Side-chain replacements in a minibinder against 5-formyltetrahydrofolate cyclo-ligase

The target is 5-formyltetrahydrofolate cyclo-ligase from Halieaceae.

Target sequence: MPDWHLLQRIGLYLAADGEIDPSLLAEQLLTEGKQVYLPVIQDDKTLQFGRWQGSADELIANRYGISEPRPESTRAATVTLDCICLPLVAWSETGKRLGMGGGYYDRTLADLSGPLRVGLGYEMQREDALPGDAWDVDLDFVATEAALYRCRT

Starting minibinder sequence: SIEKFEGLSREELIKLAKKYEERLKKGDLRGFNRFVILLEFMKRGKVSEEERERLYKEMKEAMREWLERRKAQ

Modelled complex:
């Protein structure tokens, strides 16, 4: 297991559409003095990340109606984050992930070996038969309400 | 999210679960995630564990069928 206490720059998301909500995790990370970043959709359908210090007034709706950090917030390239938590529809213990279909994380992480990739989900979203597409990114870990899984790929 | 379920009867909750299953069958993955939150809400006792398990199994079968159709593409 990695030493989670040493991670400093953490990518989260704002939950939508029944995704598991990382709000309490964000509050805890900020209380510990860590940096939290939220996704900002780019024109090329990749993600950058904008710093968020926990206040709703730092957020603005983008052209898709999705809340994201205001333009003046500090930006971080994805490769500079220590860890990224990803939303999902389904996950497998081998680290396969089904997302909502937009492909933003897959495009953003495609050729990166940088940040740890942690899927956040519920136990009932586990699907051992998930197929692995060539361009879908694999997860390093899955965290659920019951356990933290280290994925074996 | 969970607040929208608090005013619903047992029968309305079950009907909503079936609606989310139908959305998944039509390819709307948001149906699956919304079903997951609804099933977590049902643990609060408005729907029996037996009924909850039946809904869970039916939805998982729908997801497996969706995945099979995706593989055939």
């Amino acid at each position: 297991m990695p030493d989670w206490h040493l991670l400093q720059r953490i990518g989260l998301y704002l939950a939508a559409d029944g995704e598991i909500d990382p709000s309490l995790l964000a509050e805890q990370l900020l209380t510990e003095g860590k940096q939290v970043y939220l996704p900002v959709i780019q024109d090329d359908k990749t993600l950058q990340f904008g710093r968020w210090q926990g206040s709703a007034d730092e957020l603005i709706a983008n052209r898709y109606g999705i809340s994201e950090p205001r333009p003046e917030s500090t930006r971080a390239a994805t490769v500079t984050l220590d860890c990224i938590c990803l939303p999902l529809v389904a996950w497998s213990e081998t680290g396969k992930r089904l997302g909502m279909g937009g492909g933003y994380y897959d495009r953003t992480l495609a050729d990166l070996s940088g940040p740890l990739r942690v899927g956040l989900g519920y136990e009932m979203q586990r699907e051992d038969a998930l197929p692995g597409d060539a361009w879908d990114v694999d997860l390093d870990f899955v965290a659920t309400e019951a356990a933290l899984y280290r994925c074996r790929t | 999210s969970i607040e929208k379920f608090e005013g619903l009867s047992r029968e309305e909750l079950i009907k909503l679960a079936k609606k989310y299953e139908e959305r998944l069958k039509k390819g709307d993955l948001r149906g699956f995630n919304r079903f997951v939150i609804l099933l977590e809400f049902m643990k609060r006792g408005k729907v029996s564990e037996e009924e909850r398990e039946r809904l869970y199994k039916e939805m998982k079968e729908a997801m497996r069928e969706w995945l099979e159709r995706r593989k055939a593409q």

All structures here are computed, so every effect on binding is a prediction and has not been measured.

The first round makes the replacement Met63→Lys in the binder's fourth helix, where methionine rests against the target's Leu98 and Glu127. The variant is predicted to bind far worse, and the starting design remains the running best. The model cannot place this binder reliably, so there are no new contacts to read. Burying a charge beside Leu98 may cost more than pairing with Glu127 could repay.

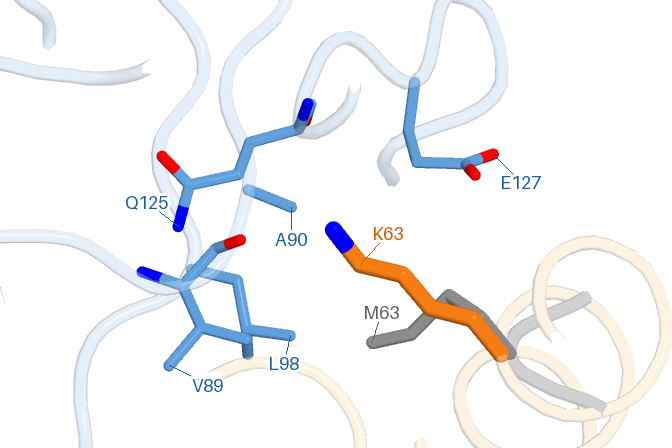
Met63→Lys, overlaid on the earlier pose, with the old side chain gray, the new one orange, and target residues including Leu98 and Glu127 blue. In every panel, a dashed line is a polar contact in that particular model; the text goes by what most predictions agree on, which may be fewer bonds.

Next comes Phe32→Tyr in the binder's third helix, where the ring lies against the target's Val89 and Gln125. This is predicted to strengthen binding and is carried forward. Tyrosine keeps those contacts, adds packing against target Met124 and hydrogen-bonds to that residue's backbone. The hydroxyl probably supplies a polar anchor without sacrificing the ring's fit.

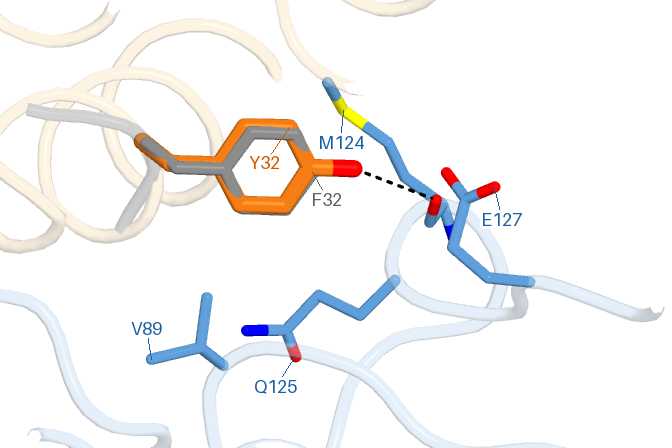
Phe32→Tyr beside target Val89, Met124, Gln125 and Glu127.

Leu67→Gln changes a fourth-helix residue that contacts the target's Glu127 and Leu130. By the model, the variant is much less likely to bind than the running best, so leucine stays. Glutamine only grazes the target around Leu130, and binder Met59 and Lys60 lose packing against target Met124, though the third helix gains some contacts. A polar amide seems a poor partner for the greasy Leu130.

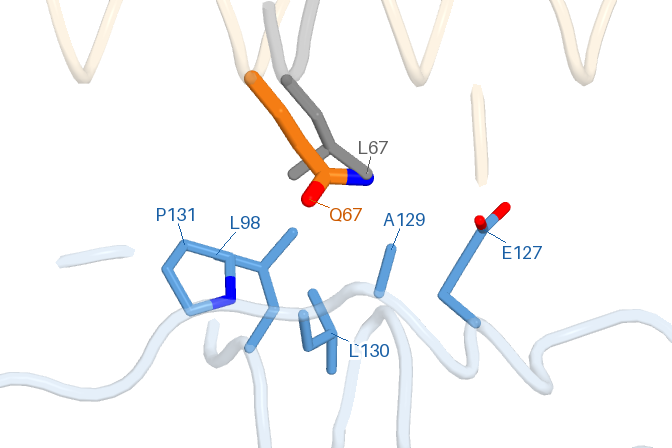
Leu67→Gln with target Glu127, Ala129, Leu130 and Pro131.

Tyr32→Ser replaces the binder ring that touches target Val89, Met124 and Gln125 and bonds to the Met124 backbone. It is predicted to weaken binding, and tyrosine is retained. Serine merely brushes Val89, while binder Phe35 and Lys60 lose packing against Met124. A hydroxyl alone appears insufficient: the ring likely fills the space and carries that group to its partner.

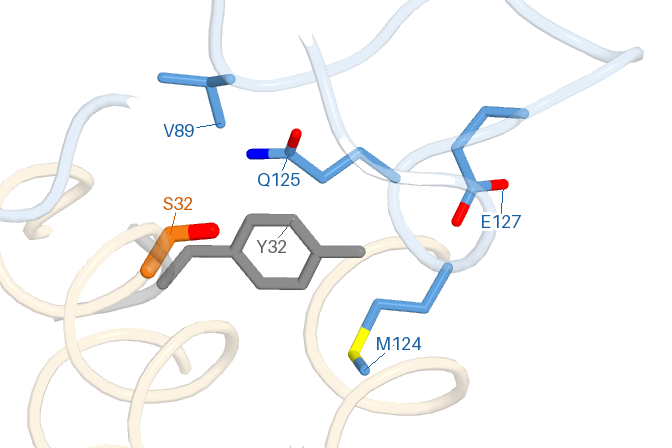
Tyr32→Ser near target Val89, Met124 and Gln125.

In the third helix, Asn33→Thr alters a residue that sits against target Gly18 and Val89 and hydrogen-bonds to Gln125 and the Leu88 backbone. The variant is predicted to bind better and becomes the running best. Threonine keeps the packing but gives up those hydrogen bonds, so the contacts do not readily explain the gain. Perhaps a compact, less polar side chain costs less to strip of water.

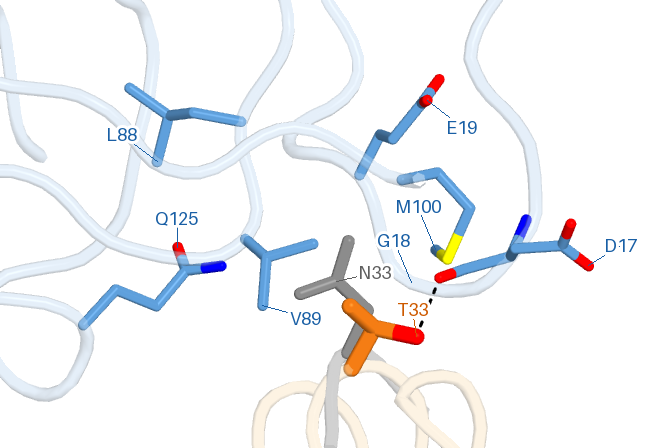
Asn33→Thr among target Asp17, Gly18, Leu88, Val89 and Gln125.

One helical turn along, Ile37→Met changes a binder contact with the target's Gly18 and Tyr122. Predicted binding is about the same, and isoleucine stays. Methionine keeps Gly18 but loses Tyr122, while binder Tyr32 regains a contact with target Gln125 that lapsed when Thr33 came in. These small shifts may offset each other.

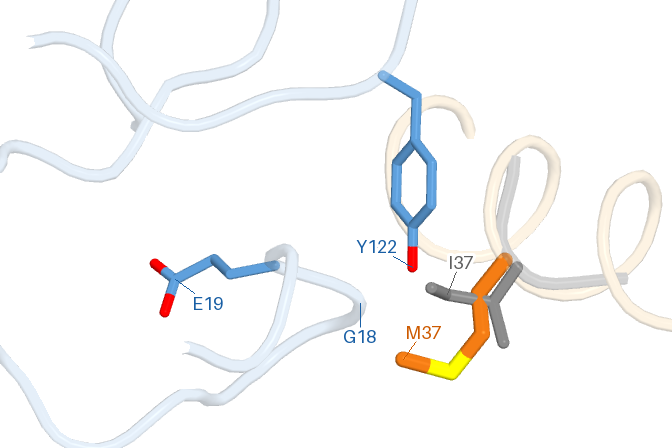
Ile37→Met with target Gly18, Glu19 and Tyr122.

Lys57→Arg falls at a fourth-helix position with no lasting contact with the target. The model predicts essentially unchanged binding, and the running best stands. Arginine finds no steady partner either, as might be expected when one positive side chain replaces another away from the interface.

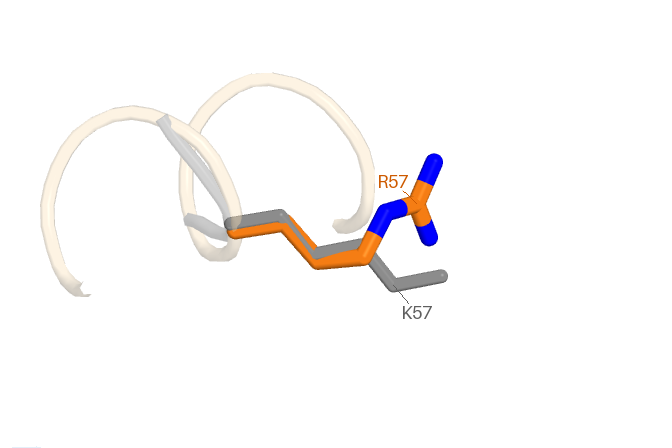
Lys57→Arg, with no target residue near enough to be drawn.

The next round tries Lys60→Asn. This fourth-helix lysine forms a salt bridge with target Glu127 and hydrogen-bonds to the backbone of Met124 and Arg126. The replacement is predicted to diminish binding sharply and is dropped. Asparagine holds no steady contact, and binder Tyr32 also loses its packing against Met124. The short, neutral amide presumably cannot reach the oxygens that lysine's charged tip ties together.

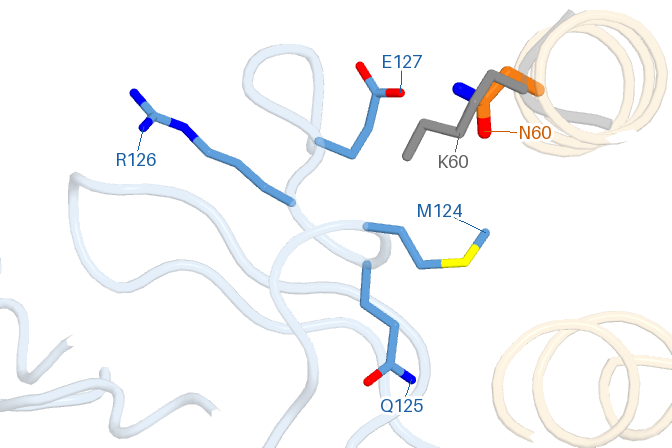
Lys60→Asn with target Met124, Gln125, Arg126 and Glu127.

Val36→Ala trims a third-helix side chain that meets the target's Tyr122, Met124 and Gln125. It is predicted to boost binding and joins Tyr32 and Thr33 in the running best. Alanine touches the same residues. Binder Tyr32 gains packing against Gln125 and a hydrogen bond to target Glu127, and binder Glu40 meets target Glu145, although binder Leu67 loses touch with Glu127. The smaller residue may let the helix settle closer, and alanine also favors helical structure more than valine does.

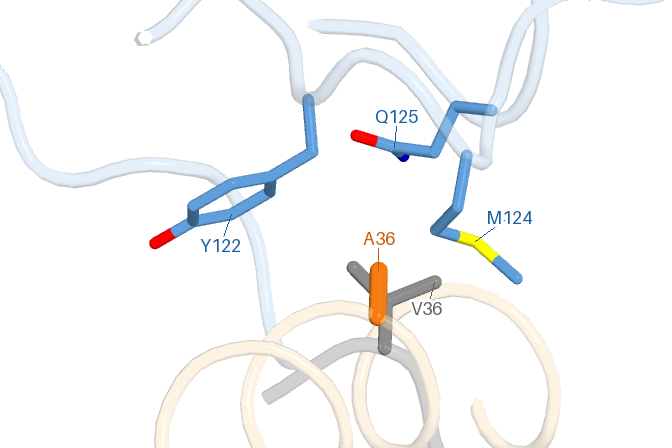
Val36→Ala facing target Tyr122, Met124 and Gln125.

Leu39→Tyr places a ring where the binder's leucine leans on target Met124. The variant is predicted to bind about as well as the running best and is not adopted. Tyrosine contacts the same methionine, which suggests that either side chain offers enough nonpolar surface and that extra bulk adds little.

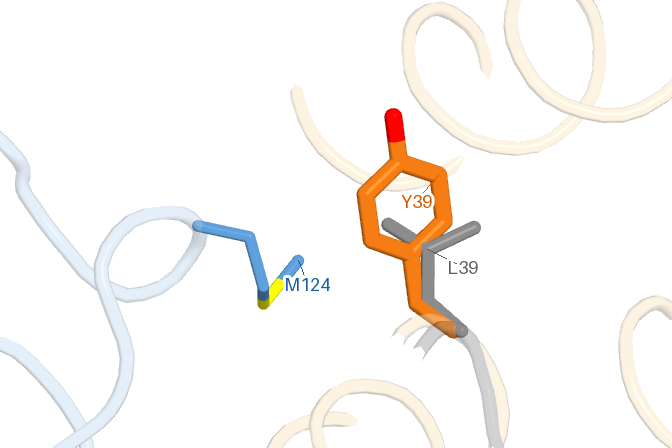
Leu39→Tyr next to target Met124.

Back in the fourth helix, Trp66→Leu replaces a large ring lying against the target's Leu98. Predicted binding hardly moves, and tryptophan remains. Leucine makes no steady target contact, while binder Thr33 picks up target Met100. The tryptophan's contact therefore looks dispensable, or at least easy to compensate for.

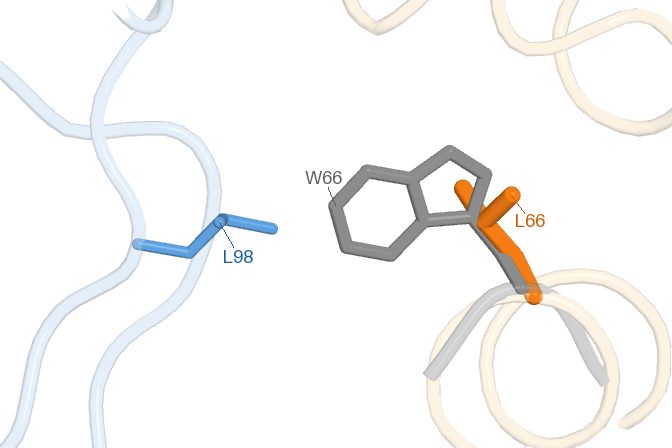
Trp66→Leu near target Leu98.

Arg64→Gln changes a binder residue that only skims the target's Glu127. By the model, the variant is about equally likely to bind, so the running best is unchanged. Glutamine forms a hydrogen bond to Glu127, but that may simply trade a loose charge attraction for a bond that water competes for.

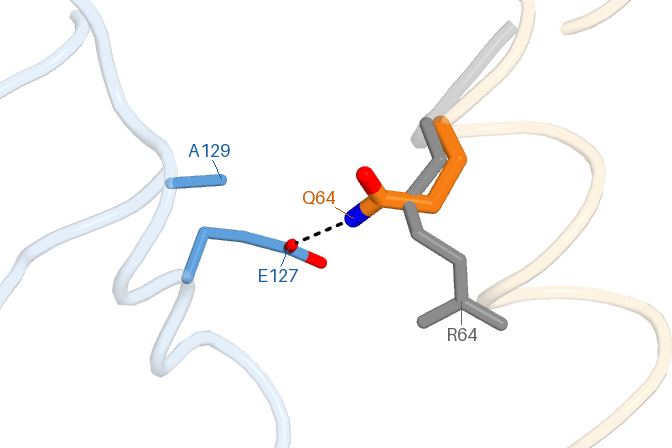
Arg64→Gln with target Glu127 and Ala129.

Met63→Asn revisits the binder methionine that lies against target Leu98 and Glu127. It is predicted to weaken binding greatly, and methionine is kept. As with lysine, no reliable bound arrangement emerges. Since a neutral polar residue also fares badly, charge alone is an unlikely explanation, and the loss of methionine's nonpolar packing fits both results better.

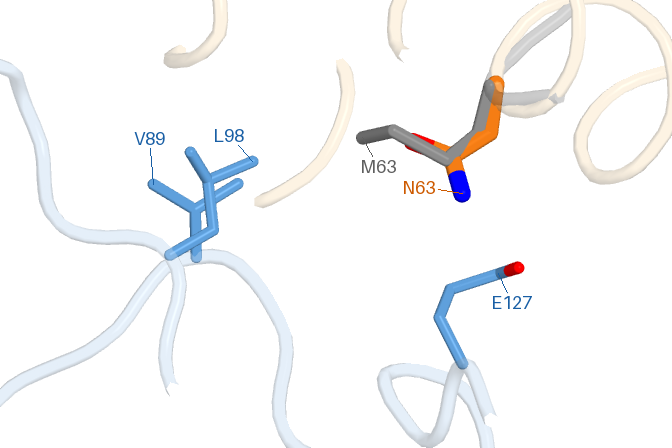
Met63→Asn, overlaid on the earlier pose, with target Val89, Leu98 and Glu127.

Arg34→Asn replaces the third-helix arginine that forms a salt bridge with target Asp17. Binding is predicted to stay about level, and the replacement is not carried forward. Asparagine hydrogen-bonds to Asp17, and binder Lys4 takes up a salt bridge to it as nearby contacts rearrange. The aspartate appears able to accept several partners.

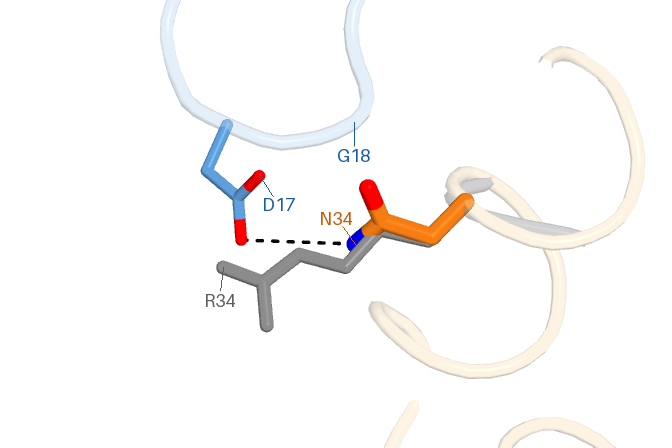
Arg34→Asn beside target Asp17 and Gly18.

Lys60→Gln puts an amide in place of the binder lysine that links target Glu127 with the Met124 and Arg126 backbone. The variant is predicted to bind far worse, so lysine stays. Glutamine makes only glancing contact with Arg126 and Glu127, and binder Tyr32 and Met63 lose their contacts with Glu127. A longer amide does not rescue this position, which suggests that it needs positive charge, lysine's full reach, or both.

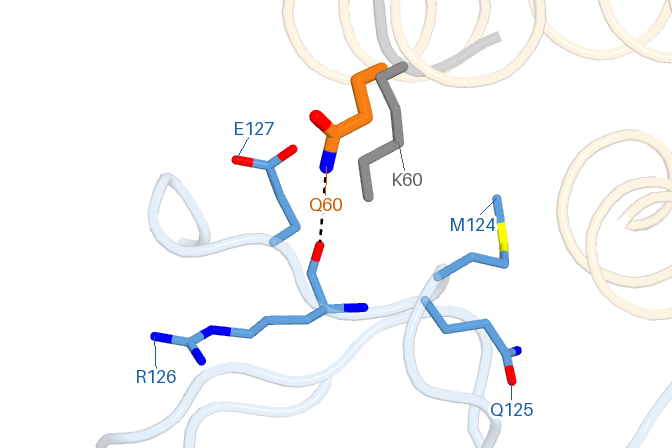
Lys60→Gln with target Met124, Gln125, Arg126 and Glu127.

Arg34→Glu reverses the charge of the binder residue paired with target Asp17. The model predicts little change in binding, and arginine remains. Glutamate loses the salt bridge and rests against target Gly18 instead. Together with the asparagine result, this implies that the bridge contributes little overall.

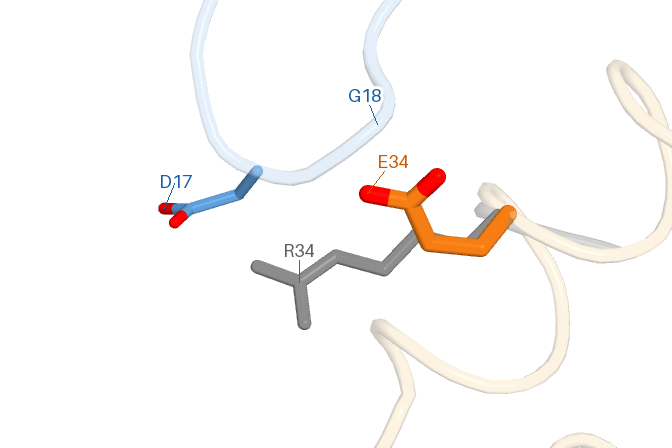
Arg34→Glu beside target Asp17 and Gly18.

The best design overall carries Phe32→Tyr, Asn33→Thr and Val36→Ala. It is predicted to bind far better than the starting design, and its interface is modeled with confidence.

Final sequence: SIEKFEGLSREELIKLAKKYEERLKKGDLRGYTRFAILLEFMKRGKVSEEERERLYKEMKEAMREWLERRKAQ

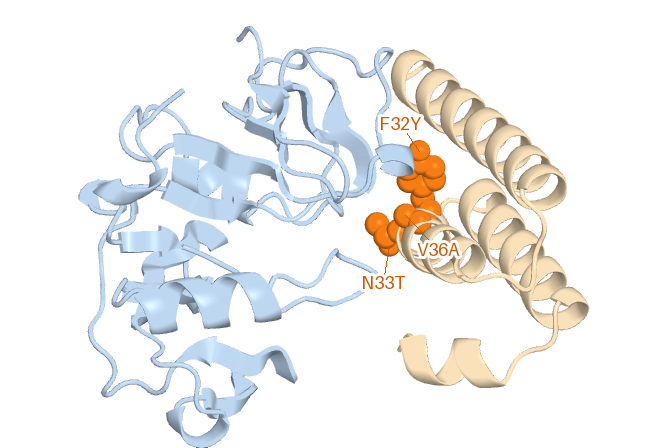
The whole final complex, with the target pale blue, the binder pale orange, and the side chains that differ from the start as orange spheres.

The predictions favor a binder whose third and fourth helices grip the target's stretch from Met124 to Glu127 and cover the nonpolar Val89, Leu98 and Leu130. On the fourth helix, they call for a long, positive side chain at position 60, where lysine engages Glu127 and the nearby backbone, and for hydrophobic ones at 63 and 67, as methionine and leucine provide. On the third helix, they favor tyrosine at 32, offering both a ring and a hydroxyl, with compact threonine at 33 and small alanine at 36.

The choices to avoid, by the model, are neutral amides at 60, polar or charged residues at 63, glutamine at 67 and a small residue such as serine at 32. Binder positions 34, 37, 39, 57, 64 and 66 tolerate the replacements tried without a predicted gain. Polar contacts need to be judged individually: the model is indifferent to losing binder Arg34's salt bridge with target Asp17, but strongly favors keeping Lys60's network around target Glu127.